Binder design against dUTP diphosphatase

Target, dUTP diphosphatase: MQQFDDIQKHLEKKSRNLAKYEEMTKKIPLPYKRFDKEIPALFRKDVRNAGFDLFARIPMPMTVEPGQAVFIPLNVATEIPPFAVGLLFQRSSTFSKWKVMLTNSVGVIDSLFCGDHDEWGAEFINVTQETAVINPGDKVCQAVFLPLLPVNPVEVDELGNADRG

Starting minibinder: MKKDKEPAKIEYKEKDGSYDWIITGWVDGRLQFRKTGFVKNKKEFKKVKKQYKKNKKLMKKYAKKQNKKR

Predicted complex (target, then binder):
Amino acid sequence: MQQFDDIQKHLEKKSRNLAKYEEMTKKIPLPYKRFDKEIPALFRKDVRNAGFDLFARIPMPMTVEPGQAVFIPLNVATEIPPFAVGLLFQRSSTFSKWKVMLTNSVGVIDSLFCGDHDEWGAEFINVTQETAVINPGDKVCQAVFLPLLPVNPVEVDELGNADRG
Amino acid sequence: MKKDKEPAKIEYKEKDGSYDWIITGWVDGRLQFRKTGFVKNKKEFKKVKKQYKKNKKLMKKYAKKQNKKR
């Protein structure tokens, strides 16, 4: 009985923590717009998903031969709060499905990139020996939004700490 | 200015028989794609020019489709 009650209390705390998190996510709006409304909106099925899917806004299938790169618009412009950053990642399946990878590894979108025509975009390169094809509406990227630590760099001659080595 | 622009553009530099090239497409002034590549000879570059002409035609068709959605 006592051990069972302890387990139930632990599970109830986890449920309250999820509810708190869901309430917090409602308090930080992210204004955004779509350039093509037939392409899916910024969407997460579960608030615990780290990323929002992003889809290729291209006029036709794009072939990417070995060694070629392609820049692909991702259909959204955002107004990120100044205390946050948007990070643009490929999805785990991007290379296996489309044989391409991001040229910059991770895109960094700050709050200054906030105009009506500041569309997010990704550049991919085909590093394989196969022809790659990216189709309109392909789910090629994801966005993750993180808070920024508000730092002001201050140069010093010494840090005054022991080396960790 | 607008009347000087096509819905697509190809740019290239030739050096020692090789070509660095860029193909860019727009609709209503908005970027729709940009492709870049390198080819070692003129024969391969002719294929890139064919791709450019196809992309240009498709950009016109795509622009019509987007106007109907609006």
């Amino acid at each position: 009985m006592q051990q069972f009650d302890d387990i139930q209390k632990h599970l109830e705390k986890k449920s309250r923590n999820l509810a708190k998190y869901e309430e917090m996510t409602k308090k930080i709006p992210l204004p955004y717009k779509r350039f093509d409304k037939e392409i899916p909106a910024l969407f997460r099925k579960d608030v615990r998903n780290a990323g929002f899917d992003l889809f290729a806004r291209i006029p036709m299938p794009m072939t990417v031969e070995p060694g070629q790169a392609v820049f692909i618009p991702l259909n959204v412009a955002t107004e990120i709060p100044p205390f946050a950053v948007g990070l643009l990642f490929q999805r785990s399946s991007t290379f296996s499905k489309w044989k391409v990878m991001l040229t910059n590894s991770v895109g960094v979108i700050d709050s200054l990139f906030c105009g009506d025509h500041d569309e997010w975009g990704a550049e991919f390169i085909n590093v394989t020996q196969e022809t790659a094809v990216i189709n309109p509406g392909d789910k090629v990227c994801q966005a993750v939004f993180l808070p920024l630590l508000p730092v002001n760099p201050v140069e010093v001659d010494e840090l005054g700490n022991a080396d960790r080595g | 200015m607008k009347k000087d622009k096509e819905p697509a553009k190809i740019e290239y530099k030739e050096k020692d028989g090789s070509y660095d090239w860029i193909i860019t497409g727009w609709v209503d002034g908005r970027l729709q794609f940009r492709k870049t590549g390198f080819v070692k000879n003129k024969k391969e570059f002719k294929k890139v020019k064919k791709q450019y002409k196809k992309n240009k035609k498709l950009m016109k068709k795509y622009a019509k489709k987007q106007n109907k959605k609006r």

All structures and changes in binding described here come from a model's prediction of each variant's interface, and none is measured.

Round 1. With Y62->W, the predicted association of the binder with the target seems to deteriorate. Y62 sits in the binder's helix and rests against target P59. With tryptophan there, the model cannot place the binder reliably, so there are no new contacts to compare. The starting interface may be too marginal to accommodate the larger ring. The starting design remains the incumbent.

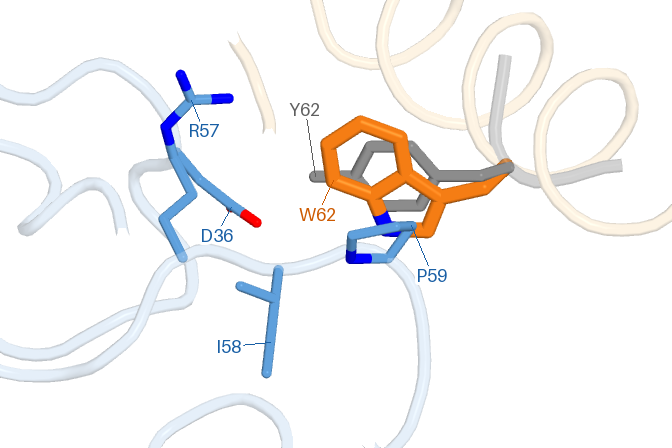
Y62->W near target D36, R57, I58 and P59, with the old side chain in gray, the new one in orange and target residues in blue. Dashes in these pictures mark polar contacts in a single prediction; the text follows the consensus of the predictions, so the two can differ.

Round 2. The model suggests that R30->E leaves affinity for the target about where it was. R30, in the binder's third strand, lies against target F35, whereas the glutamate forms a hydrogen bond to target H117. Binder F33 also loses touch with target P59. The new polar contact may roughly offset the lost packing. The edit is not kept.

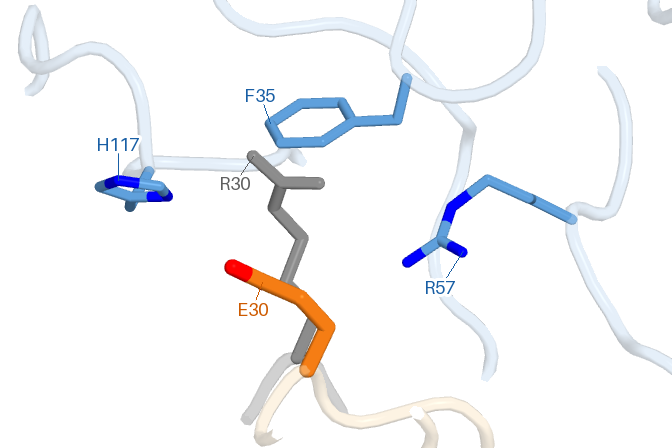
R30->E with target F35, R57 and H117.

Round 3. Carrying K35->L, the binder is predicted to bind far better than the incumbent. In the third strand, K35 touches target V70 and donates a hydrogen bond to the backbone of target T63. Leucine gives up that bond and nestles against target V64 and V70, while Q51 in the binder's helix gains hydrogen bonds to the T63 backbone and to target Q68. A nonpolar side chain probably suits the two valines better, with Q51 taking over the polar role. The gain comes despite binder F33 losing contact with target P59 and binder K69 losing its salt bridge to target E38. This variant becomes the incumbent.

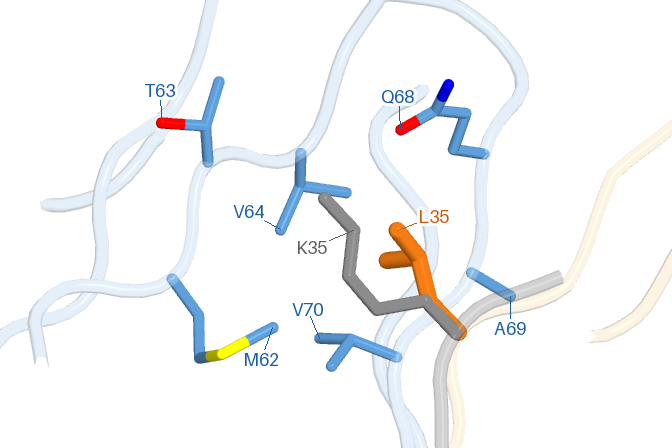
K35->L with target M62, T63, V64, Q68, A69 and V70.

Round 4. With Q51->Y, the modelled association deteriorates sharply. From the binder's helix, tyrosine still reaches the backbone of target T63 but loses the hydrogen bond to target Q68. The salt bridge from binder K69 to target E38 returns without making up the difference. Glutamine's flexible amide may serve two partners in a way that a hydroxyl on a rigid ring cannot. Q51 stays.

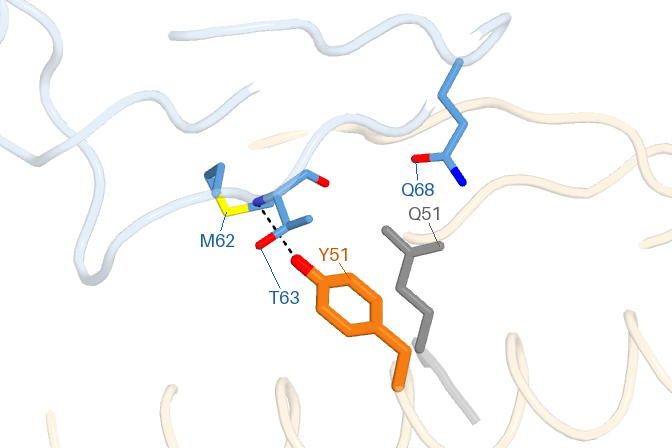
Q51->Y with target M62, T63 and Q68.

Round 5. The model suggests that F33->W leaves affinity higher than before. In the incumbent, this third-strand phenylalanine contacts target M60 and M62. Tryptophan keeps both and extends to target P59, and binder L35 now meets target M62 too. The broader indole ring appears to cover more of this nonpolar patch of proline and methionines. The incumbent now carries K35->L + F33->W.

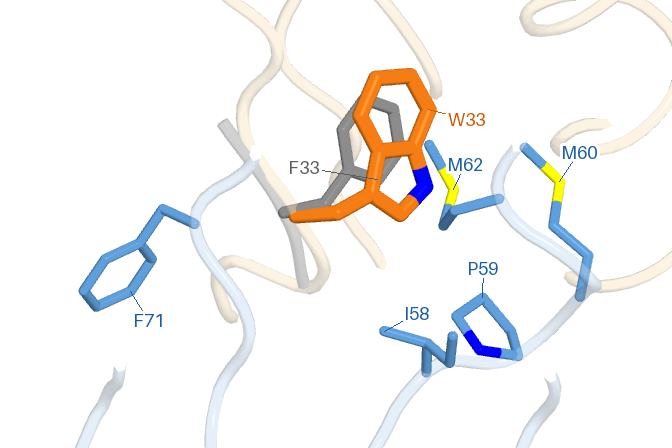
F33->W with target I58, P59, M60, M62 and F71.

Round 6. Carrying N55->Y, the binder is expected to bind much like the incumbent. N55, in the helix, leans on target M60. Tyrosine adds contact with target M62 and hydrogen bonds to the backbone of target P61 and T63, but binder W33 loses its hold on M60. The two aromatic side chains may be competing for the same surface, which would cancel the benefit. The edit is dropped.

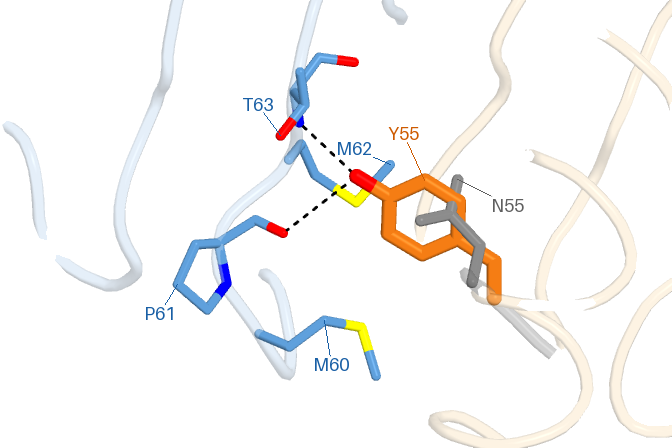
N55->Y with target M60, P61, M62 and T63.

Round 7. With T36->V, the computed association becomes much weaker. Both residues make the same backbone hydrogen bond from the binder's third strand to target A69, and binder R30 even gains a salt bridge to target E119, so the contacts do not explain the result. Valine has a methyl where threonine has a hydroxyl, which suggests that polarity matters here. T36 stays.

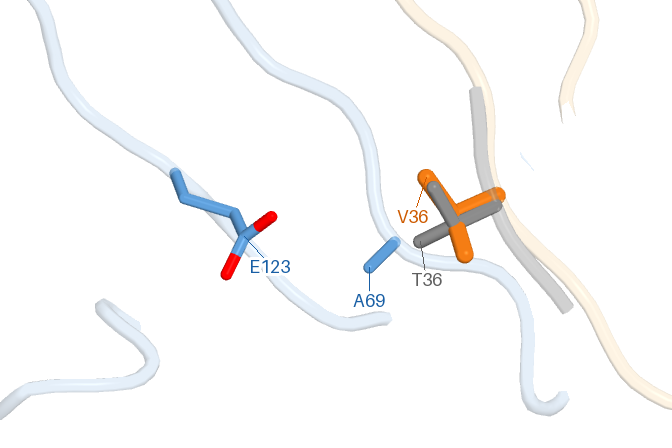
T36->V with target A69 and E123.

Round 8. The model suggests that K40->P leaves affinity essentially unchanged. Position 40 lies in a binder loop, and neither residue makes lasting contact with the target. The loop apparently accepts proline's restricted backbone without helping the interface. The incumbent stands.

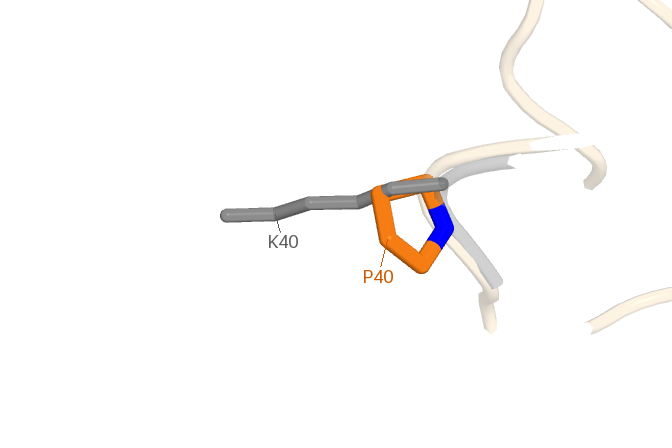
K40->P, with no target residue near enough to draw.

Round 9. Carrying L31->R + R34->L, the binder is predicted to bind far worse than the incumbent. Both original third-strand side chains press against target F71, and L31 also makes a backbone hydrogen bond to target R57. The new R31 has no stable target contact, and L34 keeps only its backbone pairing with F71. The binder shifts, and its Q32 lets go of target R57 and P59. Binder D28 gains a salt bridge to R57 and binder R30 no longer crowds that like charge, but this does not compensate. Uncovering F71 is a plausible cause, though the two edits cannot be judged separately. Neither is kept.

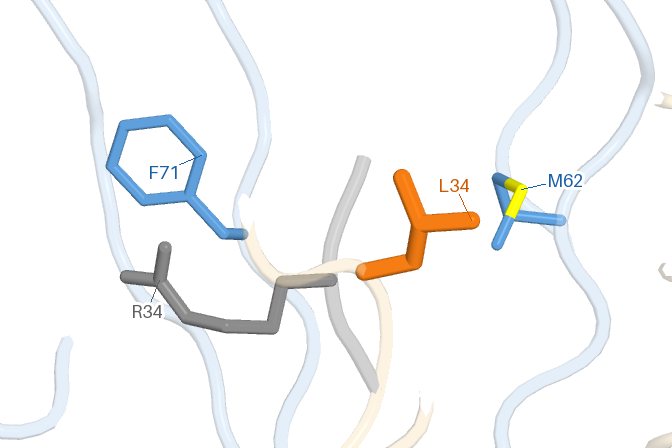
R34->L with target M62 and F71.

Round 10. With W33->V + T36->I, the predicted association falls off steeply. The model finds no dependable arrangement for the complex, so the new contacts are unknown. Valine is probably too small to span target P59, M60 and M62 as W33 does, and isoleucine, like valine in round 7, removes the hydroxyl from the residue paired with target A69. Either edit or both could be responsible, and both are discarded.

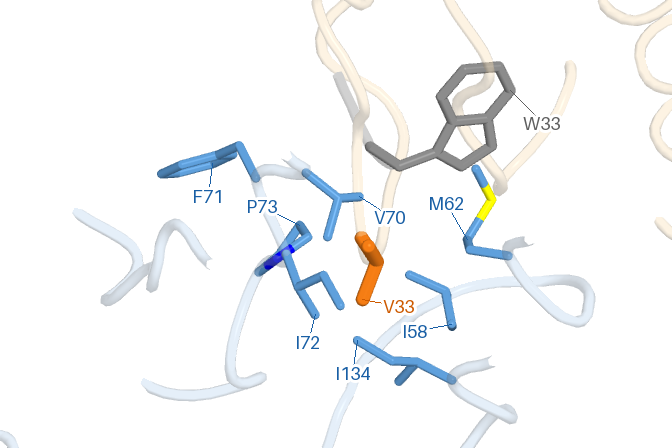
W33->V, with the variant laid onto the earlier design's pose, near target I58, M62, V70, F71 and P73.

Round 11. The model suggests that W33->K + R34->V leaves affinity far lower than before. Again the binder's placement is too uncertain for contacts to be read. Lysine brings a charge to the position that covers target P59, M60 and M62, and valine lacks the long side chain that R34 lays against target F71. Both changes could cost packing, in unknown shares. The incumbent is unchanged.

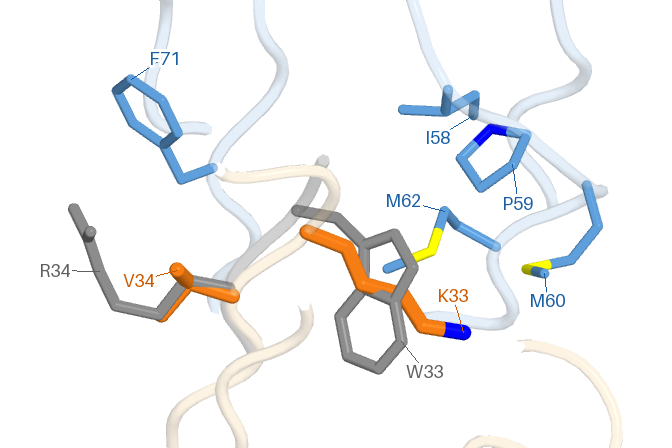
W33->K + R34->V with target I58, P59, M60, M62 and F71.

Round 12. Carrying K49->L, the binder is modelled as binding about as well as the incumbent. This helix position has no persistent contact with the target as either lysine or leucine, so the added nonpolar surface presumably finds no partner there. K49 stays.

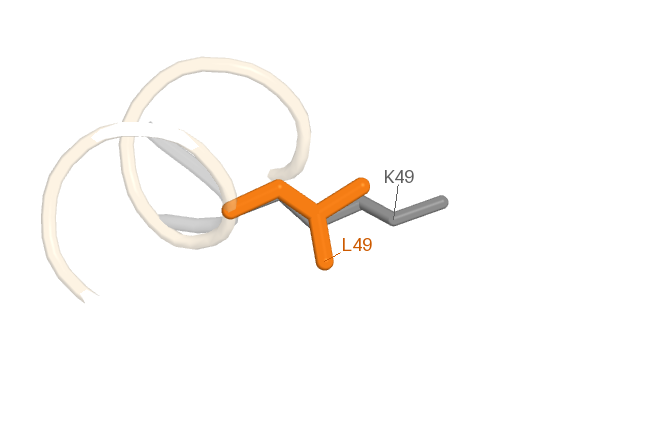
K49->L, with no target residue within drawing range.

Round 13. With Y62->W, now made on the current incumbent, the predicted association seems to hold. Tryptophan sits against target P59 just as tyrosine does. The same edit is unfavorable in round 1, before L35 and W33 are present, so the revised interface may be better able to absorb a bulkier ring. An edit's effect can depend on the design that receives it. This one brings no gain and is not kept.

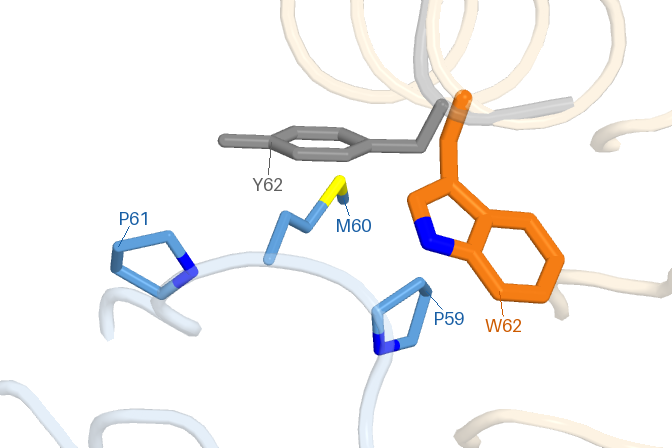
Y62->W with target P59, M60 and P61.

Round 14. The model suggests that Y62->F leaves affinity roughly where it was. Phenylalanine preserves the contact with target P59. This implies that the tyrosine hydroxyl contributes little, consistent with the common pairing of an aromatic face with a proline ring. The incumbent retains Y62.

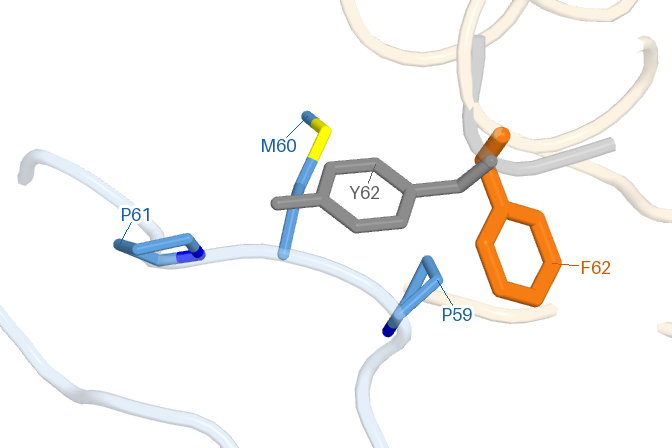
Y62->F with target P59, M60 and P61.

Round 15. Carrying V27->Y + T36->S, the binder is predicted to bind better than the incumbent. Position 27, in the binder's second strand, has no sustained target contact before or after, and S36 keeps the backbone hydrogen bond with target A69. The contacts therefore leave the gain unexplained. Serine retains the hydroxyl that valine and isoleucine lack, which fits a preference for a small polar residue at position 36, but neither edit is tested alone and neither can take the credit. Both enter the incumbent.

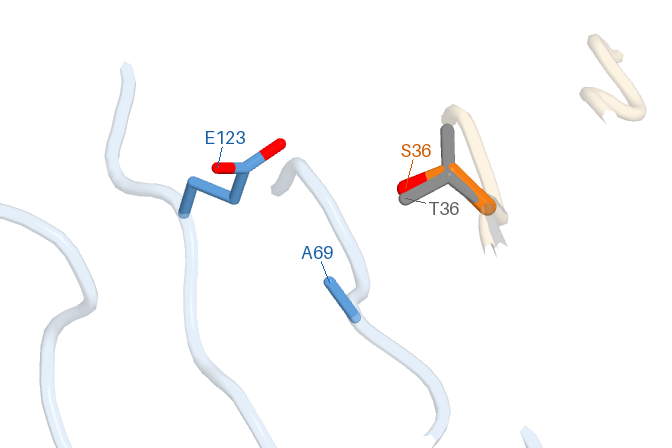
T36->S with target A69 and E123.

Round 16. With L35->M + L58->K, the modelled association deteriorates greatly. In the incumbent, L35 contacts target M62 and V70, while L58 in the helix covers target M60. The variant docks differently: M35 lies against target I58, P59, M60 and M62, and K58 only grazes target P59. Methionine's new partners thus come with a displaced binder. A charge beside target M60 or the loss of leucine's fit at target V70 may upset the original arrangement. Neither edit is carried forward.

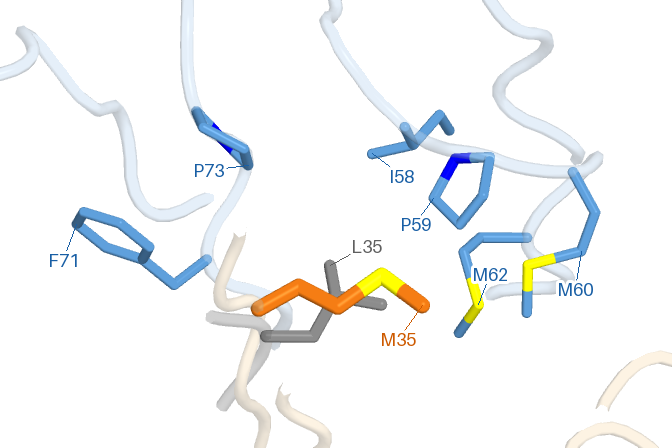
L35->M, with the old binder laid onto the new pose, near target I58, P59, M60, M62 and F71.

Round 17. The model suggests that N55->V + Y62->V leaves affinity much lower than before. Both positions are in the binder's helix. V55 only brushes target M60, where asparagine rests against it, and V62 still meets target P59. The short, beta-branched valines may cover this target loop less fully, and valine is also a relatively poor helix former, but the effects of the two edits are not separated. The incumbent stands.

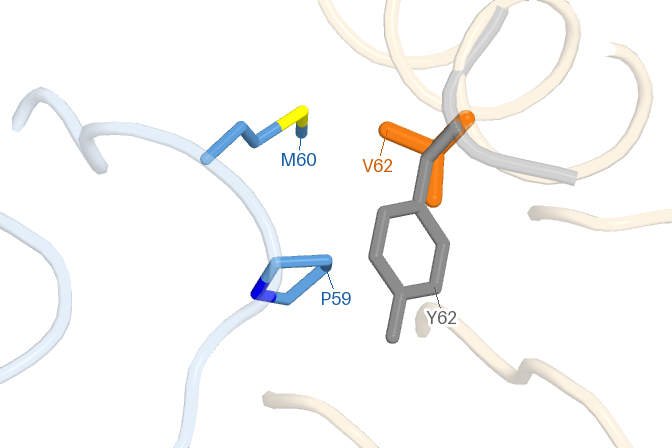
Y62->V with target P59 and M60.

The best design overall is the incumbent from round 15. It carries V27->Y + F33->W + K35->L + T36->S, has a confidently modelled interface, and is predicted to bind far better than the start.

Final sequence: MKKDKEPAKIEYKEKDGSYDWIITGWYDGRLQWRLSGFVKNKKEFKKVKKQYKKNKKLMKKYAKKQNKKR

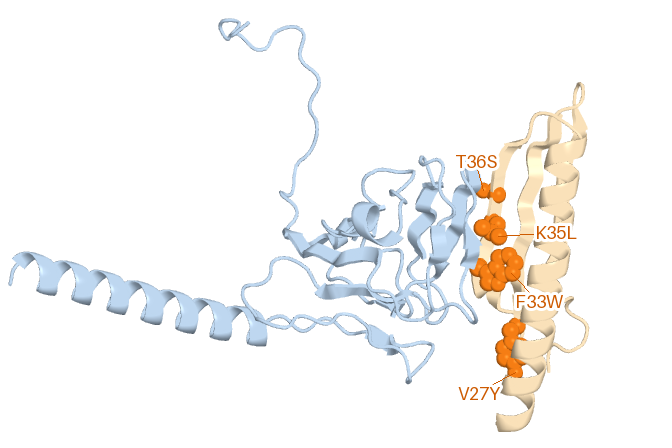
The whole final complex, with the target in pale blue, the binder in pale orange and the side chains that differ from the start as orange spheres.

Against this target, the predictions favor a binder strand that pairs backbone to backbone with target F71 and A69, through binder positions 34 and 36, and lays nonpolar side chains on the neighboring surface. The clearest gains come from leucine at binder position 35, which ends up against target M62 and V70, and tryptophan at 33, across target P59, M60 and M62. Binder L31 and R34 both cover target F71 and appear worth keeping together. Polar residues are favored at two places: glutamine at binder position 51, which links target T63 and Q68, and serine or threonine at 36. Binder N55, L58, M59 and Y62 form a helical face over target P59 and M60, and position 62 accepts tyrosine, phenylalanine or tryptophan once L35 and W33 are in place.

The predictions disfavor tyrosine at binder position 51 and valine at 36. On the less direct evidence of paired edits, they also argue against a small or charged residue at 33, exchanging the residues at 31 and 34, methionine at 35 together with lysine at 58, and valines at both 55 and 62. Single edits at the non-contacting positions 40 and 49 make little difference, and extra contacts bring no assured gain in predicted affinity when they displace existing ones.